# Mutating a nanobody against an anti-sigma factor antagonist

The target is an anti-sigma factor antagonist from Actinomycetota, or possibly one domain of it: MSGAEATEFSVETIGSAHGAPVLAVHGQADLHTAPELRAAITNAIDGGAKGMVVDLSEATFIDSMTLGVLLGAVKRLRPTGGKVGIVCVDPHIRRIFEITLLDRVFSIHTDRAGALAVADGSA

The starting nanobody and first template, numbered sequentially along its chain: QVQLVESGGGLVQPGRSLRLSCAASGYIALRSIMAWYRQAPGKQRELVASIFDIGIAVYADSVKGRFTISRDNGKNTVYLQMNSLKPEDTAVYYCNVILSGYWGQGTQVTVSS

The predicted pose of the binder on its target:
């Protein structure tokens, strides 16, 4: 069963110094991986992030637990006016945001540049 | 297993109010997103409002400003306060746990003079 490595879950944090960090999610994001994603978000906010981007371009699956983790980021950033931008190109994952109306809570973008413009406060 | 029971529907005159309740039995986890949908005769079921476990609520444009969704986690109950009802609000209203496939039986709301 060697094919699982290509879909193995990971979160990479990119560009955390002065701009909004990008949290690039790879693989299946679910209840088993939610603590790792929550830790990455917490570390970014504790490190001073005022907004962030979560890039789901390489995510193969998300569930309601993962959505809850992302909403936790919104709640943590709301007092300072911080925004969470989502990069999402997979139509099946985009549909989840549409059917839950979470596209009214997050800004949904097809690339990092658009999402960062919102998260950095320049849009 | 989750069971959802809607109540509070009825026949009311335009401009009046109704409050729908959705009582959930079983465990509805922190991951739950609760919603109200409605289906008018001959139409597809449409989302009315959704609420997240952290209290963020989102509304369809057709009901924004008139309807309020709320949640009592201690009672496992979700409510829909429907003010300024119009004939076009006539539908069966369904409670749903989003992404779970759990639906209630529906409660009829009829707005007619």
């Amino acid at each position: 069963m060697s094919g699982a490595e290509a879909t193995e879950f990971s979160v990479e944090t990119i560009g955390s110094a002065h701009g909004a960090p990008v949290l690039a999610v790879h693989g299946q994001a679910d209840l088993h991986t939610a603590p790792e994603l929550r830790a990455a978000i917490t570390n970014a906010i504790d490190g001073g992030a005022k907004g962030m981007v979560v890039d789901l371009s390489e995510a193969t699956f998300i569930d309601s637990m993962t959505l809850g983790v992302l909403l936790g980021a919104v709640k943590r950033l709301r007092p300072t006016g911080g925004k969470v931008g989502i990069v999402c190109v997979d139509p099946h994952i985009r549909r989840i945001f549409e059917i839950t109306l979470l596209d009214r809570v997050f800004s949904i973008h097809t690339d990092r540049a658009g999402a960062l413009a919102v998260a950095d406060g320049s849009a | 297993q989750v069971q959802l029971v809607e109540s509070g529907g009825g026949l009311v005159q335009p401009g009046r109010s109704l409050r729908l309740s959705c009582a959930a039995s079983g465990y509805i986890a922190l991951r739950s997103i609760m919603a109200w949908y409605r289906q008018a005769p001959g139409k597809q079921r449409e989302l009315v409002a959704s609420i997240f476990d952290i209290g963020i609520a989102v509304y369809a444009d057709s009901v924004k400003g008139r309807f309020t969704i709320s949640r009592d986690n201690g009672k496992n109950t979700v409510y829909l306060q429907m003010n300024s009802l119009k004939p076009e609000d006539t539908a069966v209203y369904y409670c749903n746990v989003i992404l779970s496939g759990y639906w209630g039986q529906g409660t009829q709301v009829t707005v007619s003079s």

All structures and outcomes here are computed, so statements about binding describe modelled interfaces that no experiment has checked.

## F52L

What happens when F52, in the binder's CDR2, becomes leucine?

Prediction: The mutation is expected to destabilize the complex. Leucine keeps the hydrophobic character without the aromatic ring, but neither design docks reliably, so no contact explains the loss. The template stays.

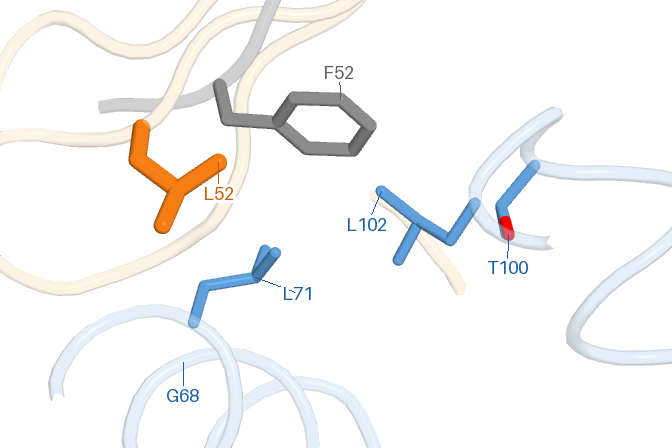
F52L near target G68, L71, T100 and L102, with the old side chain gray, the new one orange and target residues blue. These views use one predicted model apiece and draw its polar contacts as dashes; the text follows the consensus of the predictions, so the two can differ.

## S50I and I54V

What follows from isoleucine at 50 and valine at 54, both in CDR2?

Prediction: Computed stability is about the same. One position gains hydrophobic bulk and the other loses a carbon, yet the placement on the target remains uncertain. Neither mutation is kept.

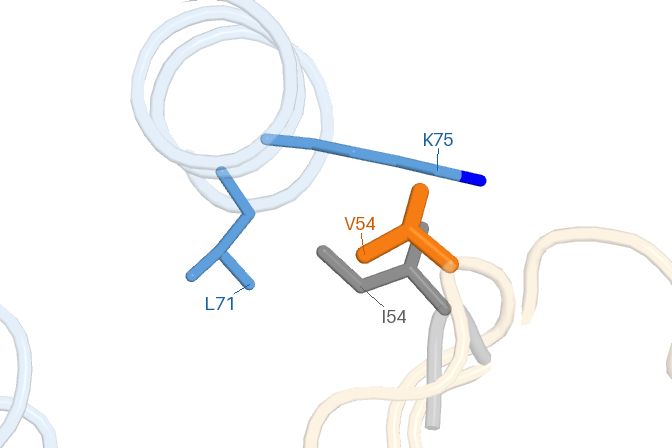
I54V with target L71 and K75.

## F52H and I56K

How does CDR2 fare with histidine at 52 and lysine at 56?

Prediction: This pair is predicted to destabilize the complex and is dropped. Both mutations make hydrophobic positions polar, but without a dependable binding mode the cost cannot be traced to either.

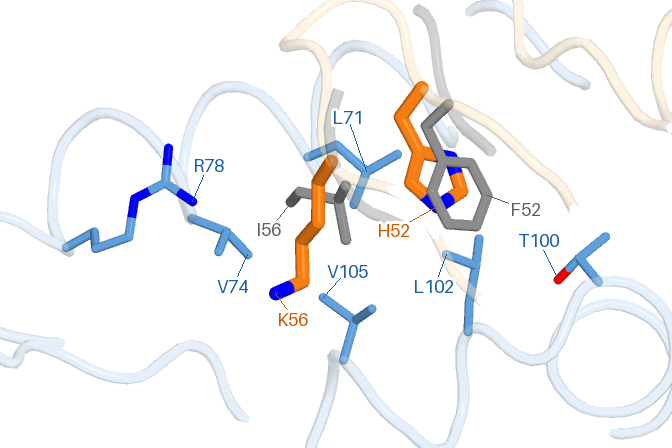
F52H and I56K with target L71, V74, R78, T100, L102 and V105.

## F52N

What does asparagine do at CDR2 position 52?

Prediction: The modelled complex is destabilized, and the template keeps F52. A smaller side chain able to form hydrogen bonds leaves the docking unresolved, so there are no contacts to account for the result.

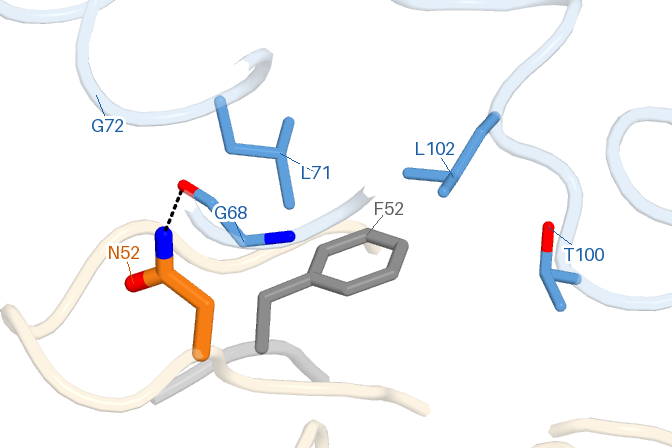
F52N with target G68, L71, G72, T100 and L102.

## R31K and I56L

What comes of two conservative swaps, R31K in CDR1 and I56L in CDR2?

Prediction: Together they make little difference to predicted stability. Position 31 stays positive, position 56 stays aliphatic, and the binder still has no settled orientation. The template is unchanged.

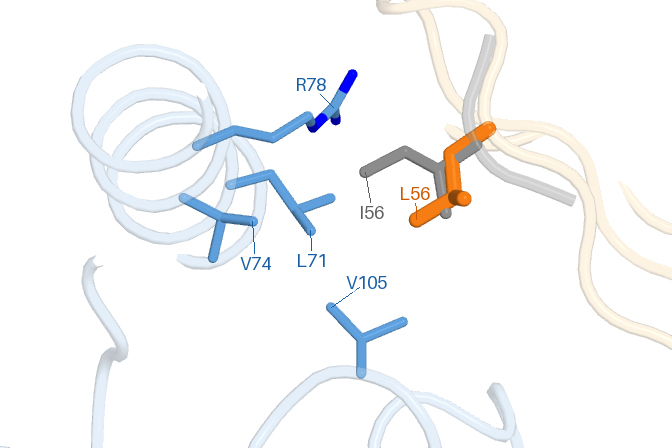
I56L with target L71, V74, R78 and V105.

## S50D

How does the complex respond to aspartate at position 50 of CDR2?

Prediction: The mutation is predicted to be roughly neutral and is not adopted. With the placement uncertain before and after, this says little about whether a well-formed interface would accept the negative charge.

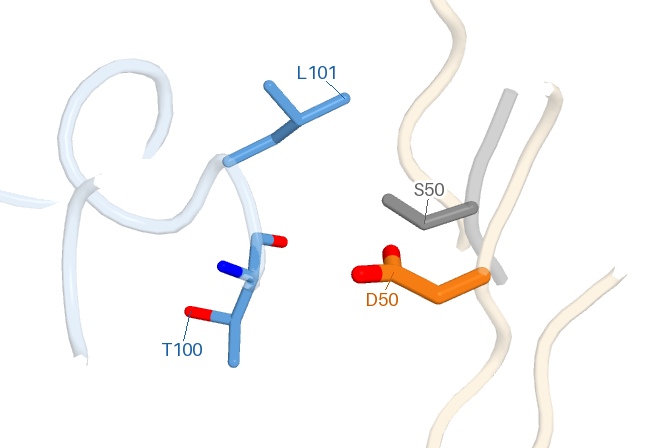
S50D with target T100 and L101.

## I33V

What is the effect of shortening I33, in CDR1, to valine?

Prediction: I33V is predicted to stabilize the complex. The binder now takes up a credible position, with V33 lightly brushing target L67, L71 and L102. Valine may fit against these helical leucines where isoleucine's extra carbon crowds them. This variant becomes the template.

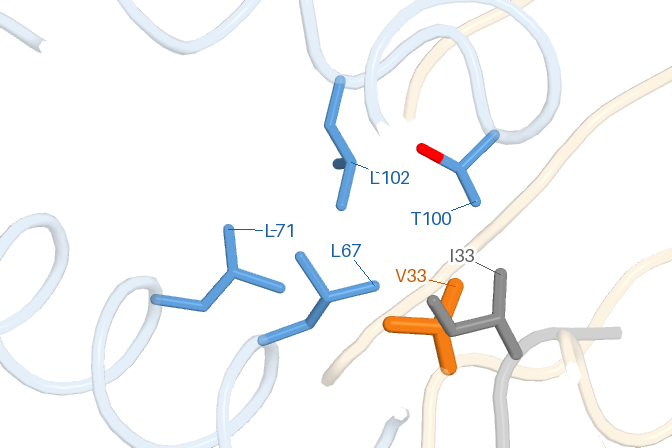
I33V with target L67, L71, T100 and L102.

## I98L

What happens when I98, in CDR3, is exchanged for its isomer leucine?

Prediction: The exchange is expected to destabilize the complex. I98 rests against target T100, whereas the leucine variant no longer docks convincingly. Moving the side-chain branch may disturb the fit in this template, which is retained.

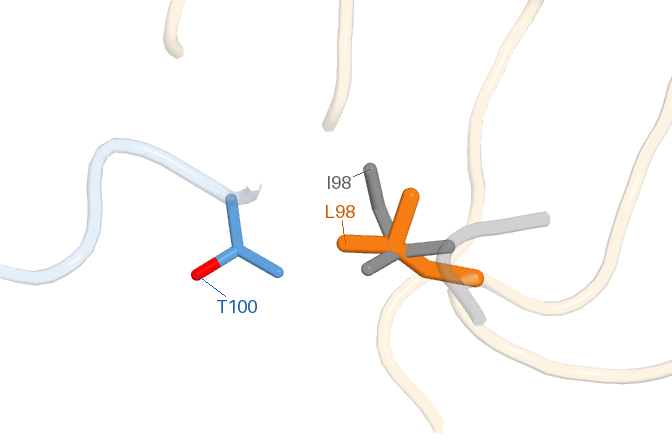
I98L with target T100.

## D53S and I98V

How does a variant with serine at 53 in CDR2 and valine at 98 in CDR3 compare?

Prediction: Strong destabilization is predicted, and both mutations are discarded. In the template, D53 lies against target K75 and forms a salt bridge with it, while I98 meets target T100. Serine cannot supply the charge, valine has less reach, and the docking becomes unreliable. Either mutation could be responsible.

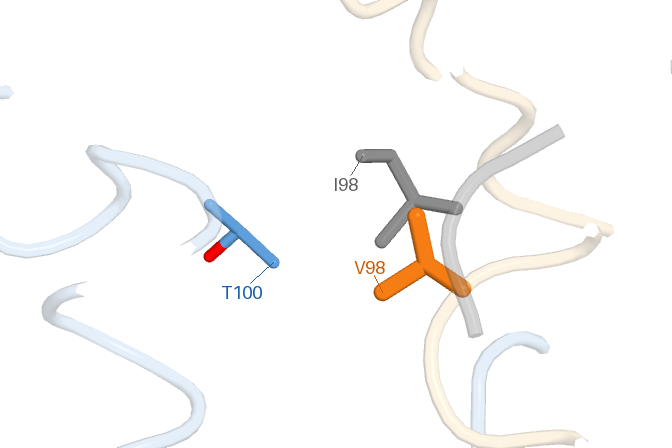
I98V with target T100.

## R31V

What does valine do in place of R31 in CDR1?

Prediction: It destabilizes the modelled complex, so R31 stays. The arginine sits near the like charge of target R38 but also leans on target M65, and valine makes no lasting contact.

The binder shifts as well. Its F52 trades target G68 for L102, its I54 reaches target L71 and K75, and its D53 loses the salt bridge to K75. The losses apparently outweigh the new contacts and any relief from repulsion.

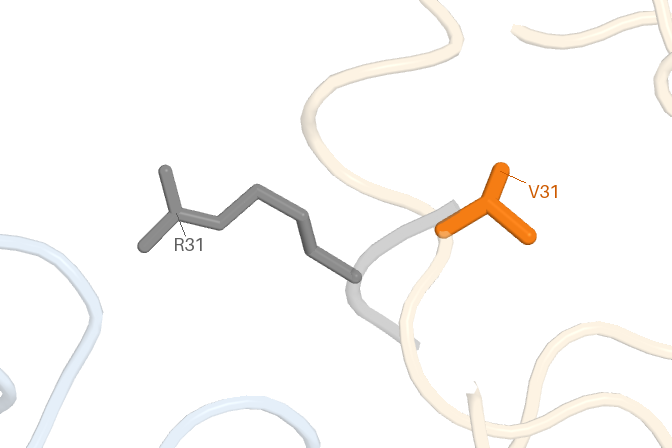
R31V, with the old binder laid onto the new pose and no target residue close enough to draw.

## F52S and I98L

What results from combining serine at 52 in CDR2 with leucine at 98 in CDR3?

Prediction: The combination is predicted to stabilize the complex greatly and becomes the template. F52 covered target G68 and L71, while S52 touches only L71. L98 keeps the contact with target T100 and adds a backbone hydrogen bond to target S64.

Elsewhere, binder V33 settles against target L67 and gains a backbone hydrogen bond to S64, and binder I54 gains one to target K75. Binder D53 loses its contact and salt bridge with K75, and binder G55 loses a backbone hydrogen bond to target R78.

Since I98L alone was unfavorable on the same template, F52S appears necessary, though it is never tried alone. A very small residue at 52 may let the loops reseat against the target's helices.

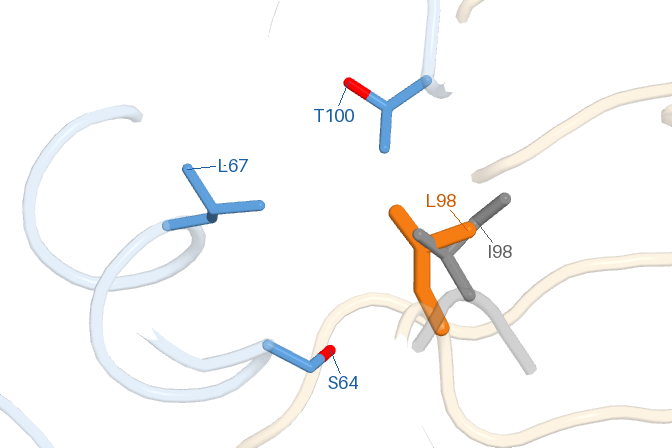
I98L with target S64, L67 and T100.

## V33H

How does histidine serve at CDR1 position 33?

Prediction: V33H is expected to destabilize the complex severely and is set aside. Valine lies against target L67, with a backbone hydrogen bond to target S64; with histidine, no trustworthy arrangement emerges. Together with I33V, this suggests a tight hydrophobic site with little room for a polar ring.

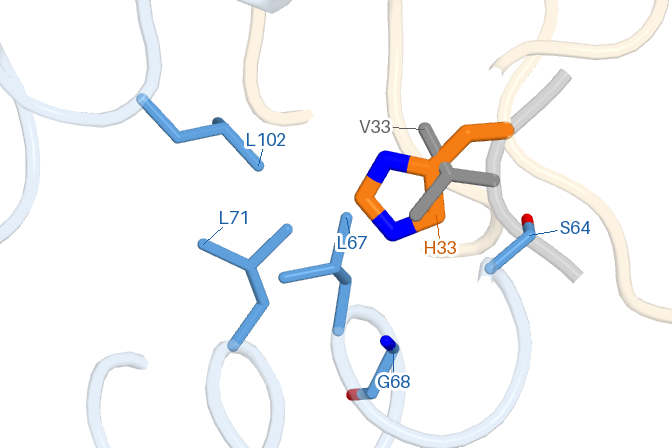
V33H with target S64, L67, G68, L71 and L102.

## D53Y

What happens when tyrosine replaces D53 in CDR2?

Prediction: The computed complex is sharply destabilized, and D53 remains. The aspartate only grazes target G68, tyrosine finds no consistent partner, and binder Y27 gains a contact with target L31. These small changes do not explain so large a loss.

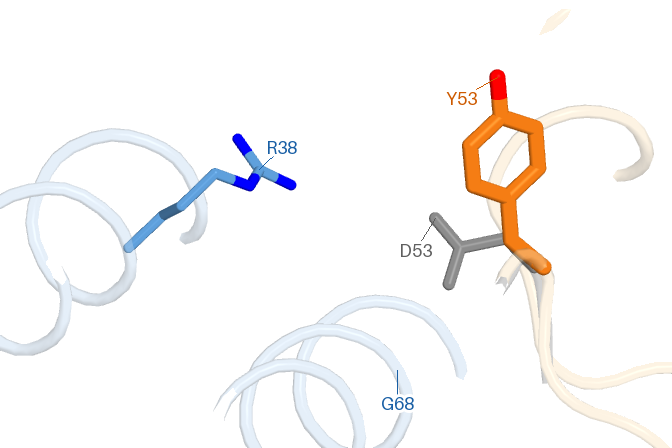
D53Y with target R38 and G68.

## V58E

What is the effect of glutamate at position 58 of CDR2?

Prediction: The variant is predicted to destabilize the complex heavily and is not carried forward. V58 sits against L101 in a target loop, and with glutamate the binder's placement becomes uncertain. Burying a carboxylate against leucine would be costly, which may explain the result.

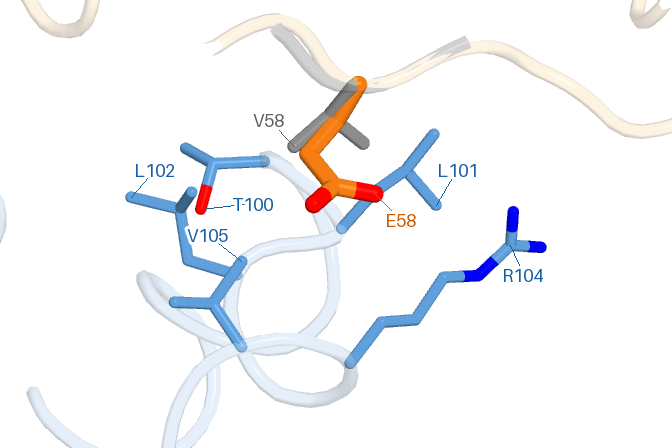
V58E with target T100, L101, L102, R104 and V105.

## I54D

How does the binder fare with aspartate at CDR2 position 54?

Prediction: Aspartate is predicted to stabilize the complex, giving a new template. I54 touched target G72 and K75. D54 gives up G72 but keeps both the contact and the backbone hydrogen bond with K75. A negative charge plausibly suits this lysine, although no salt bridge appears. The like charges of binder K64 and target R104 are also no longer close, which may help.

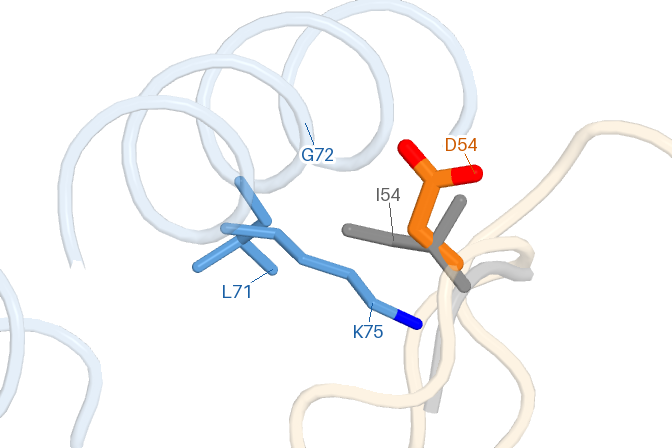
I54D with target L71, G72 and K75.

## S52A

What follows when S52, in CDR2, becomes alanine?

Prediction: A large destabilization is predicted, so serine stays. Both residues touch target L71, and the contacts offer no explanation. Small size alone is evidently not enough. Serine's hydroxyl might support the shape of the loop, but that is conjecture.

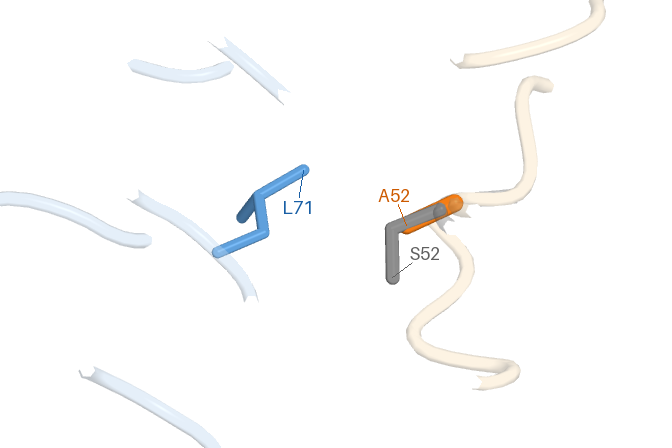
S52A with target L71.

## D54Y and L99F

What do two aromatic residues do, tyrosine at 54 in CDR2 and phenylalanine at 99 in CDR3?

Prediction: The pair is expected to destabilize the complex strongly, and the template stands. Y54 keeps aspartate's contacts with target K75 and adds G72, but lacks the charge. Binder L99 nestles among target D63, L67, I96 and T100, whereas F99 meets only target I96 and I99. Binder I56 gains a contact with target R78. The lost charge, a poorly fitting ring at 99, or both could be the cause.

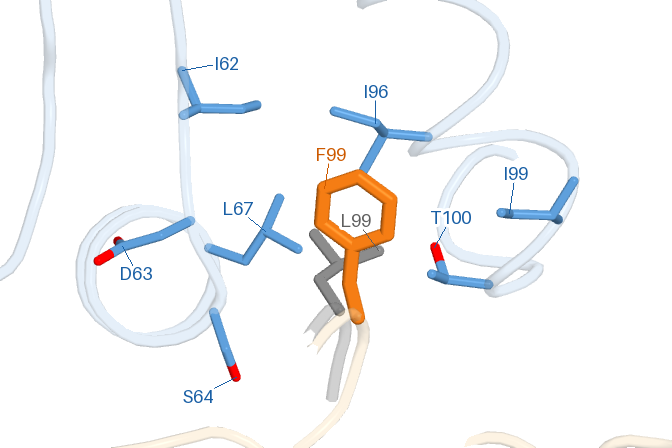
L99F with target I62, D63, S64, L67, I96, I99 and T100.

## G101S

What happens when the binder's G101, in CDR3, becomes serine?

Prediction: Modelled stability is essentially unchanged. Neither residue engages the target persistently, which probably explains the indifference. The template keeps glycine.

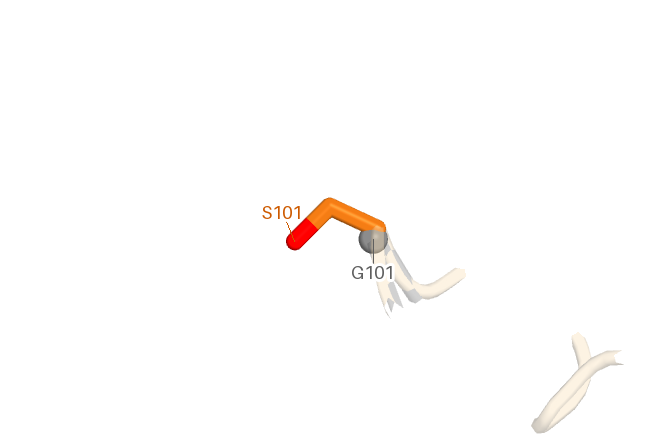
G101S, with no target residue close enough to draw.

## What this target wants from a binder

The best design carries I33V, F52S, I54D and I98L, and is predicted to form a far more stable complex than the start, with a confidently modelled interface: QVQLVESGGGLVQPGRSLRLSCAASGYIALRSVMAWYRQAPGKQRELVASISDDGIAVYADSVKGRFTISRDNGKNTVYLQMNSLKPEDTAVYYCNVLLSGYWGQGTQVTVSS

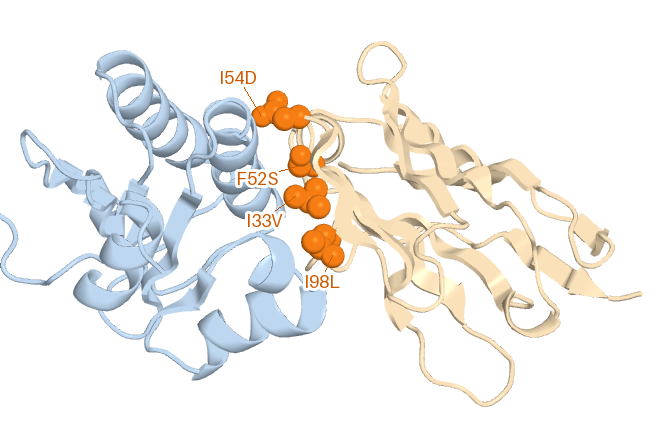
The final complex, with the target pale blue, the binder pale orange and side chains that differ from the start as orange spheres.

The predictions favor aliphatic side chains against a largely hydrophobic, helical face. Binder V33 meets target L67, L98 meets T100, and L99 fits among D63, L67, I96 and T100. Binder V58 and framework L47 cover target L101, while I56 lies against target L71 and K75. Serine is preferred at binder position 52, beside target L71, and L98 is favored only in its company.

Polar contacts complete the modelled interface. Binder V33 and L98 make backbone hydrogen bonds to target S64, which binder S32 also touches. Aspartate suits position 54, next to target K75. Target R104 forms a salt bridge with framework D61 and a backbone hydrogen bond with binder Y59. Binder Y27 and R31 rest on target M65.

The predictions argue against histidine at binder position 33, glutamate at 58, alanine at 52, tyrosine at 53, and aromatic rings at 54 and 99 together. They also favor keeping R31 over valine, despite the like charge nearby, so an apparent flaw is best judged alongside the contacts that come with it.